Scientist: How does a nanobody grip a site made mostly of loops, where charged side chains and histidines lie beside prolines and other nonpolar residues? The target is a DUF4160 domain-containing protein.

Target sequence: MPTIALFFGMVVQMYWRDHAPPHFHVFYQGYEGSIAIETGELIAGNLPKTAKRLLRDWTATHRTELLENWDRGRLQMPFNSIQGADYDD

Starting nanobody: QVQLQESGGGLVQPGGSLRLSCAASGFLPGVLFMSWVRQAPGEGREWVSSIFLENGLIFYAKSVKGRFTIARDNVKNTLYLLMDSLKSDDTAVYYCAKYTGLGPGAPASWGQGTQVTVSS

Computed backbone of the complex, before any changes:
């Protein structure tokens, strides 16, 4: 799965599927979770509480870019890198 | 050995309503979420709606939000799609599917589909 962002030890990856809501995957310190782009909520796996809160805020900030990447995946185009939460303040 | 069987499709006029059903036989162990997916003639499959079984989260595609409702009856092991305000663009074969994960190799099982046709 291609990495679309990397920040605070979190590896954010995306893989398009035609049967699930738009989402991305996060790998962090041995945890793995999936986040819905629409809500920023964890829909699969497990992540620490503070990582979930940071990812919810990050998702809200970059939702348009995340949805564009989802469409790029559907069209089999390369993903854009997205600025990490370490720049969001 | 769970099989999914869709039903409830048919011919309906624009603005009409249908309720699709997806009966599951047997256990649903390890299922993370279930979805409705549709395919119009000559097009790829389009995700419609999902329900995540552990936490109850529900999602809709933008094209159906506010018109369609996904629901589950755990007693009957049945997934529903309540479709209101149907348009010609909703014409498709509708499939229900179950998934054990979101990753690249995650298995999916789905039924044979039920035809929905919206025409005047």
């Amino acid at each position: 799965m291609p990495t679309i962002a990397l920040f605070f030890g979190m590896v954010v990856q995306m893989y398009w599927r035609d049967h699930a809501p738009p989402h991305f995957h996060v790998f962090y310190q041995g945890y793995e979770g999936s986040i819905a782009i629409e809500t920023g909520e964890l829909i699969a796996g497990n992540l620490p509480k503070t990582a979930k809160r940071l990812l919810r805020d990050w998702t809200a900030t970059h939702r348009t870019e995340l949805l564009e990447n989802w469409d790029r995946g559907r069209l089999q185009m390369p993903f854009n890198s997205i600025q990490g939460a370490d720049y969001d303040d | 050995q769970v099989q999914l069987q869709e039903s409830g499709g048919g011919l309906v006029q624009p603005g009409g309503s249908l309720r699709l059903s997806c009966a599951a036989s047997g256990f649903l162990p390890g299922v993370l979420f279930m979805s409705w997916v549709r395919q119009a003639p000559g097009e790829g499959r389009e995700w419609v709606s999902s329900i995540f079984l552990e936490n109850g989260l529900i999602f809709y595609a933008k094209s159906v939000k506010g018109r369609f409702t996904i629901a589950r009856d755990n007693v009957k092991n049945t997934l529903y799609l309540l479709m209101d305000s149907l348009k010609s663009d909703d014409t498709a074969v509708y499939y229900c599917a179950k998934y054990t994960g979101l990753g690249p190799g995650a298995p999916a099982s789905w039924g044979q589909g039920t035809q929905v046709t919206v025409s005047s």

Colleague: Every structure and change in binding here is computed, not measured. Numbering is sequential along each chain rather than by an antibody scheme. Each trial alters the best binder so far, the parent, and only improvements carry forward.

Scientist: The binder's Leu102, in CDR3, rests against target His23 and Ile43. What does L102W do to affinity?

Colleague: It lowers predicted affinity. No reliable pose emerges, but the indole may be too bulky for this spot.

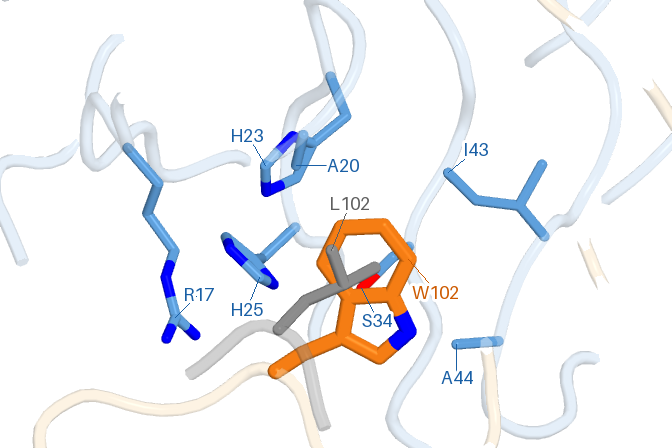
L102W near target His23 and Ile43, with the old side chain gray, the new one orange and target residues blue. In every panel, a dashed line is a polar contact in that particular model; the text goes by what most predictions agree on, which may be fewer bonds.

Scientist: In CDR2, Phe52 contacts target Pro21 and Ile43, while CDR3's Gly103 makes a backbone hydrogen bond to target Arg17. True or false: F52T with G103K weakens binding.

Colleague: True, it is predicted to be far weaker, with no dependable pose. Losing the ring or crowding the backbone bond could each be responsible.

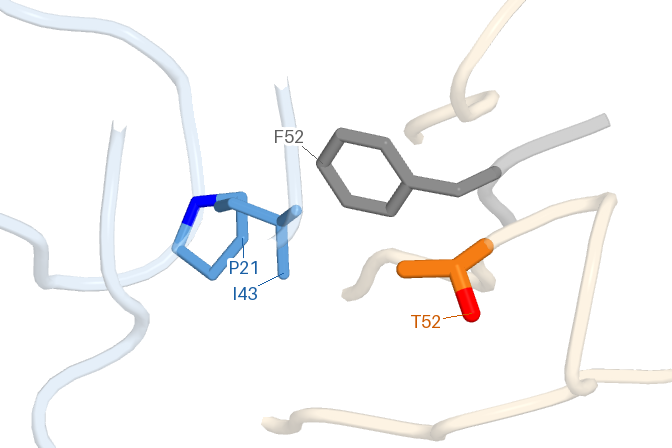
F52T beside target Pro21 and Ile43.

Scientist: CDR1's Ser35 hydrogen-bonds to the backbone of target His19, and CDR3's Gly105 grazes target Arg17. Is S35R with G105M harmful or helpful?

Colleague: Harmful in the prediction, and the binder's placement becomes uncertain. Arginine may not fit where a small hydroxyl meets the backbone, though methionine could also interfere.

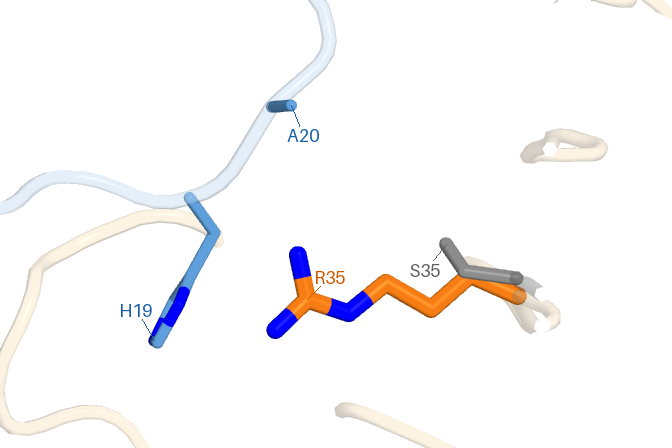
S35R beside target His19 and Ala20.

Scientist: Back to Leu102, against target His23 and Ile43. Is L102S worth synthesizing for tighter binding?

Colleague: No, it is expected to bind worse, and its pose is unresolved. With both tryptophan and serine falling short, the position seems to prefer a medium-sized hydrophobic side chain.

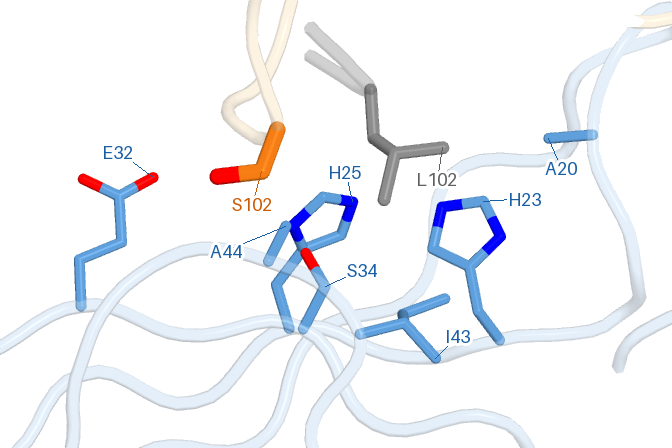
L102S near target His23, His25 and Ile43.

Scientist: Gly56 in CDR2 has no consistent target contact. What does G56D do to affinity?

Colleague: Nothing meaningful; predicted affinity holds steady, and the parent stays. Aspartate finds no partner either. Binder Leu32 loses target Ala44 and binder Pro104 loses target Tyr15, at no evident cost.

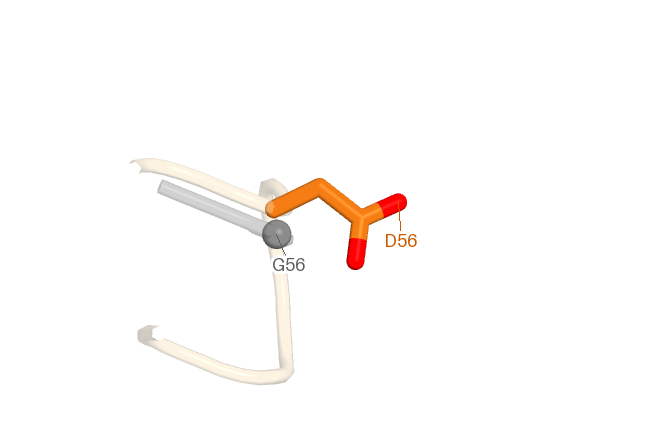
G56D, with no target residue close enough to draw.

Scientist: True or false: F52M, replacing the ring against target Pro21 and Ile43, makes a weaker binder.

Colleague: True, modelled binding weakens, with no settled pose. Methionine is hydrophobic, but its flexible chain probably matches proline less well than a flat ring does.

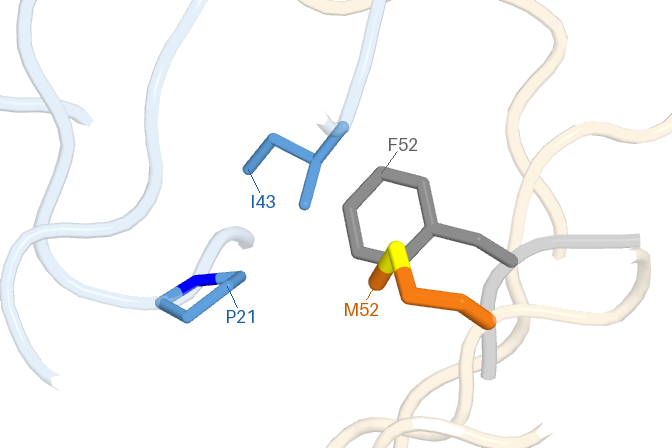
F52M beside target Pro21 and Ile43.

Scientist: CDR2's Phe59 covers target Pro21, Ala36 and Ile43. Is F59P harmful or helpful?

Colleague: Very harmful, by prediction, and no contacts can be trusted. Proline removes the aromatic surface and may also distort the binder's backbone.

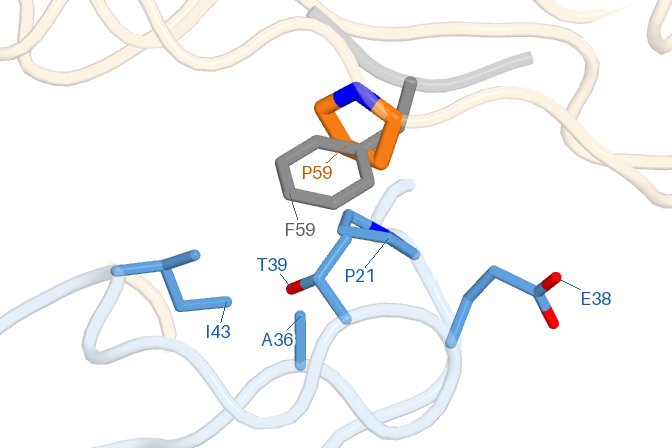
F59P near target Pro21, Ala36 and Ile43.

Scientist: CDR1's Phe33 lies on target Ala20, and CDR2's Asn55 brushes target Leu42. Is F33E with N55S worth making?

Colleague: Likely yes: predicted binding improves, and this becomes the parent. Glu33 still meets Ala20, Ser55 has no lasting contact, and the binder's framework Arg45 gains packing and a salt bridge with target Asp18. That bridge may contribute, but neither substitution can be credited alone.

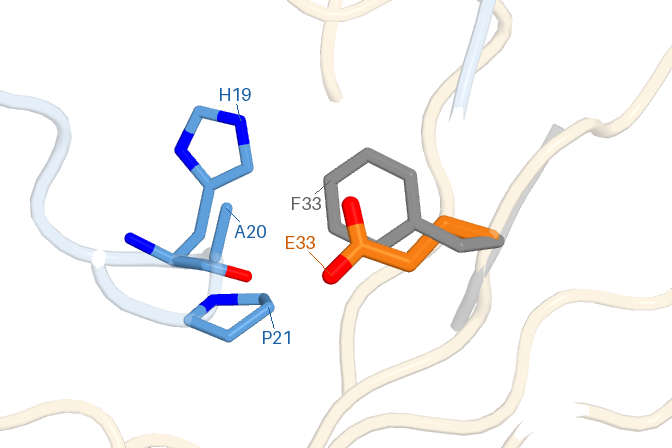
F33E beside target His19, Ala20 and Pro21.

Scientist: Pro29 in CDR1 makes no regular contact with the target. What does P29D do to affinity?

Colleague: It raises computed affinity and is carried forward. Asp29 has no steady partner either, so the effect is presumably indirect, perhaps through loop shape. Binder Glu33 now hydrogen-bonds to target His19, binder Leu102 touches that histidine, and the binder's Gly103 backbone bonds to target Asp18. Meanwhile, binder Ser35 and Val37 lose their His19 contacts, and Arg45 loses its packing against Asp18.

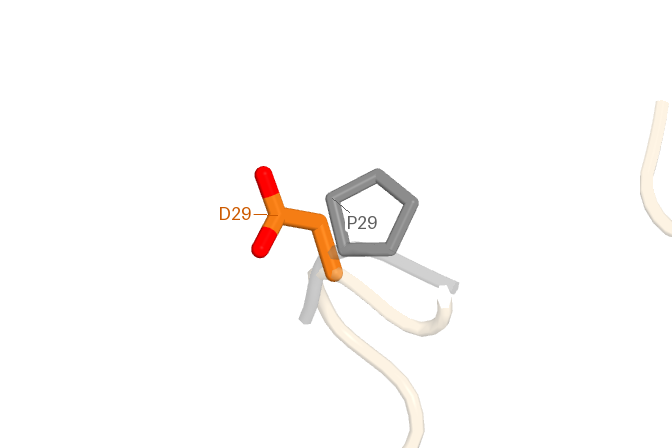
P29D, with no target residue near enough to show.

Scientist: CDR1's Leu32 sits against target Ala44. True or false: L32A weakens binding.

Colleague: True, and the predicted loss is large. Alanine no longer holds the target, while binder Leu102 and Gly103 lose target His19 and Asp18, respectively. Leucine's reach may help seat the whole binder.

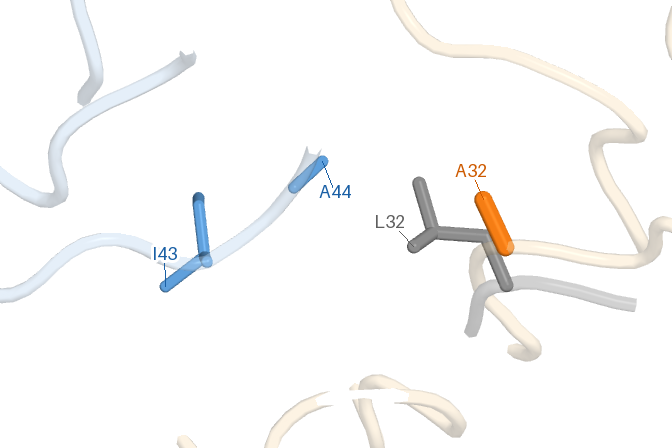
L32A near target Ile43 and Ala44.

Scientist: Is F59S, replacing the ring over target Pro21, Ala36 and Ile43, harmful or helpful?

Colleague: Strongly harmful in the model, leaving no credible pose. Serine lacks proline's backbone constraint, so the missing nonpolar surface is the likelier common cause.

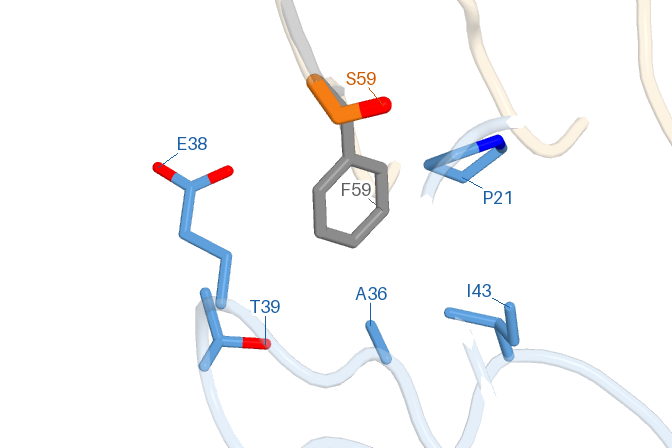
F59S, laid onto the parent's pose, near target Pro21, Ala36 and Ile43.

Scientist: CDR2's Leu57 contacts target Glu41, and CDR3's Pro104 contacts target Tyr15. Is L57K with P104L worth synthesizing?

Colleague: No, it is predicted to bind far worse, and its placement is unclear. Lysine might seem suited to a nearby glutamate, but losing proline could loosen CDR3. Their effects cannot be separated here.

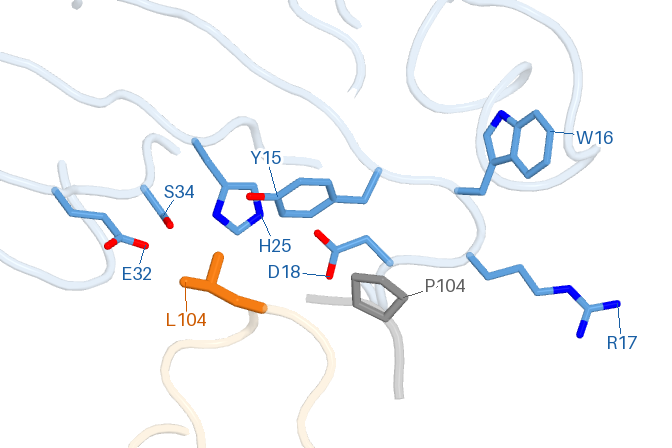
P104L, laid onto the parent's pose, near target Tyr15, Trp16 and Arg17.

Scientist: What does F52W, enlarging the ring against target Pro21 and Ile43, do to affinity?

Colleague: It sharply lowers predicted affinity, with no convincing pose. Aromatic character alone appears insufficient; phenylalanine's size and shape probably matter too.

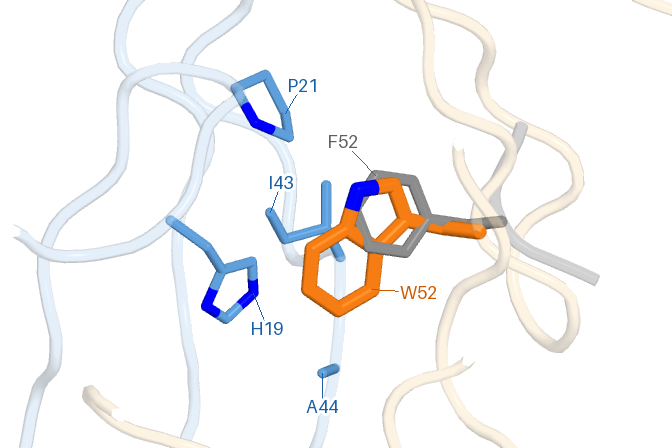
F52W near target His19, Pro21 and Ile43.

Scientist: CDR3's Tyr99 presses against target His19. True or false: Y99A makes a weaker binder.

Colleague: False, it is predicted to be far stronger and becomes the parent. Ala99 only skims His19, but binder Glu33 gains packing against target His19 and Ala20, and binder Ser35 recovers its bond to the His19 backbone. Binder Leu102 gives up target His19 and Ala44, and Gly103 its bond to target Asp18. Removing tyrosine plausibly gives the histidine room to settle.

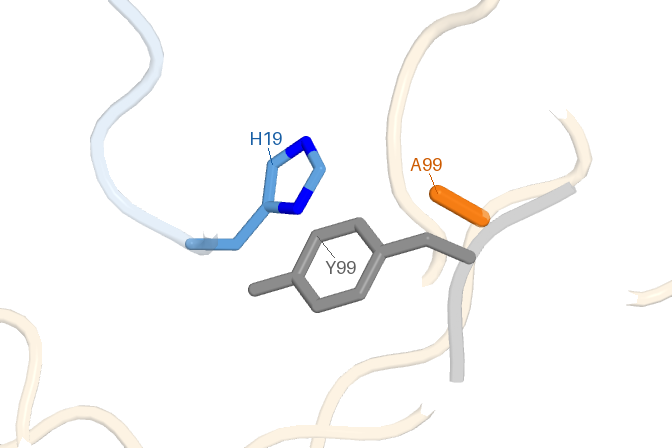
Y99A beside target His19.

Scientist: Phe52 still meets target Pro21 and Ile43. Is F52T alone harmful or helpful?

Colleague: Very harmful to computed binding, again without a reliable pose. In this parent the loss needs no accompanying G103K. Threonine is probably too short and polar to cover the patch.

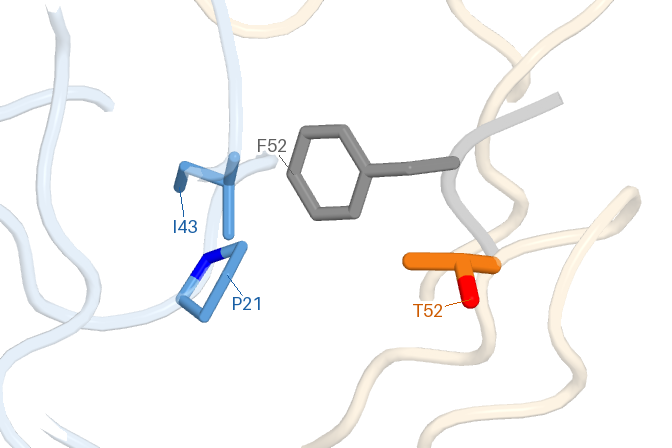
F52T next to target Pro21 and Ile43.

Scientist: Leu57 touches target Glu41, and the backbone of CDR3's Ala106 bonds to target Arg17. Is L57F with A106S worth making for tighter binding?

Colleague: Probably not; predicted binding looks unchanged, so the parent stays. Both contacts persist, presumably because phenylalanine packs similarly and serine offers the same backbone.

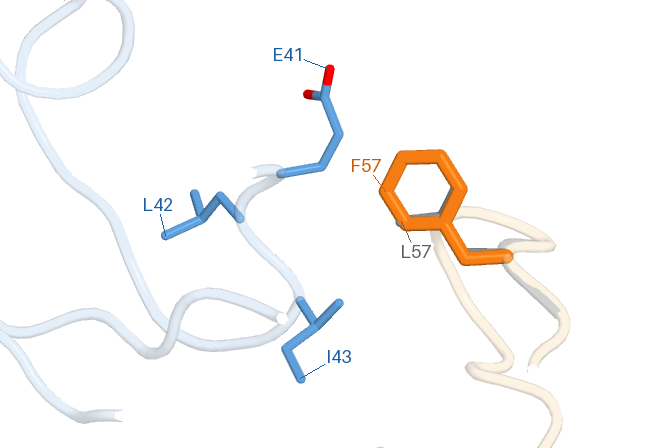
L57F near target Glu41, Leu42 and Ile43.

Scientist: Glu33 lies against target His19 and Ala20 and hydrogen-bonds to the histidine. What does reverting it, E33F, do to affinity?

Colleague: Predicted affinity barely shifts, and Glu33 is kept. Phenylalanine touches both residues without the hydrogen bond. Binder Ser50 loses its bond to the His19 backbone, and binder Leu57 leaves target Glu41. Glutamate therefore seems dispensable in this parent, whatever its earlier role.

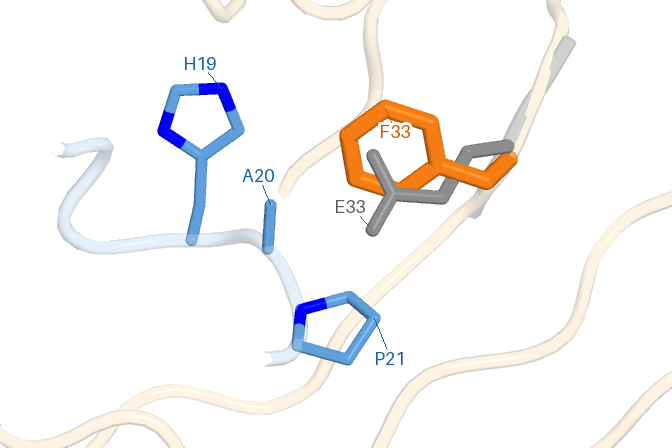
E33F beside target His19, Ala20 and Pro21.

Scientist: In CDR2, Ser50 bonds to the target's His19 backbone, and Leu57 meets target Glu41. True or false: S50V with L57H weakens binding.

Colleague: True, modelled binding is much weaker. Val50 contacts target Ala20 and Pro21, while His57 scarcely reaches target Leu42 and Ile43. Framework Trp47 gains a backbone-to-backbone hydrogen bond with target Asp18, but binder Glu33 loses its packing against His19 and Ala20. Replacing the hydroxyl with a branched group may displace that loop, although His57 could share the blame.

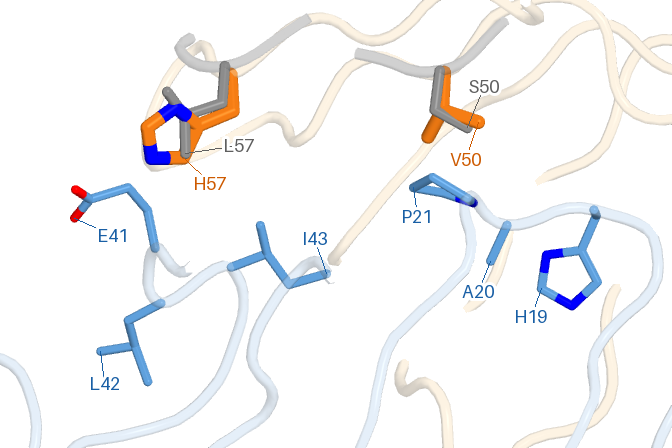
S50V and L57H near target His19, Ala20, Pro21 and Glu41.

Scientist: In CDR3, Ala99 grazes target His19, and Gly101 grazes target Arg17 and His19. Is A99L with G101S harmful or helpful?

Colleague: Very harmful, as predicted. Leu99 packs against His19 and the Ser101 backbone bonds to Arg17, yet binder Glu33 loses its hydrogen bond to His19 and its packing against target His19 and Ala20. Crowding at position 99 would fit the tyrosine result, but losing glycine's flexibility may also count.

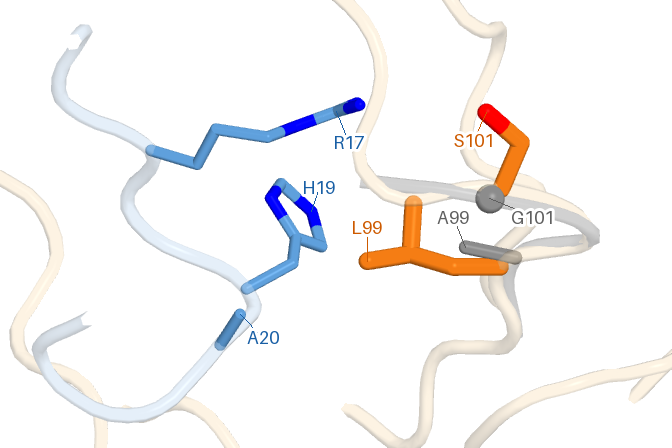
A99L and G101S near target Arg17, His19 and Ala20.

Scientist: Which design comes out best overall?

Colleague: The one carrying P29D, F33E, N55S and Y99A. It is predicted to bind far better than the start, with a confidently modelled interface.

Final sequence: QVQLQESGGGLVQPGGSLRLSCAASGFLDGVLEMSWVRQAPGEGREWVSSIFLESGLIFYAKSVKGRFTIARDNVKNTLYLLMDSLKSDDTAVYYCAKATGLGPGAPASWGQGTQVTVSS

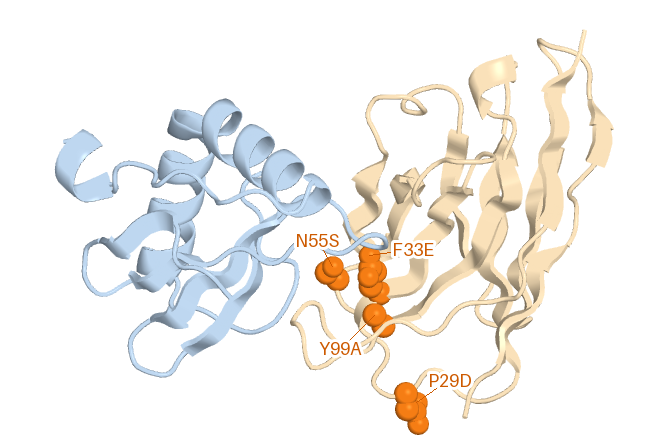
The whole final complex, with the target pale blue, the binder pale orange and side chains that differ from the start as orange spheres.

Scientist: So what does this target want from a binder?

Colleague: The predictions favor closely fitted hydrophobic side chains: phenylalanines at binder positions 52 and 59 over target Pro21 and Ile43, Leu102 against target His23 and Ile43, and Leu32 reaching target Ala44.

Around target His19, they favor room and small polar partners. The binder's Ala99 leaves space, its Ser35 and Ser50 bond to the histidine's backbone, and its framework Val37, Trp47 and Trp110 surround the residue. CDR3 backbone groups hold target Arg17, while binder Arg45 and Lys65 pair with target Asp18 and Glu38, respectively. Binder position 33 accepts glutamate or phenylalanine, and aspartate is favored over proline at 29 despite lacking a steady contact.

They argue against shrinking Leu32 or Phe59, and against changing the size or shape of Phe52 or Leu102. Bulk at 99 is also disfavored, as it may be at 35 and 50, where the evidence comes only from paired substitutions.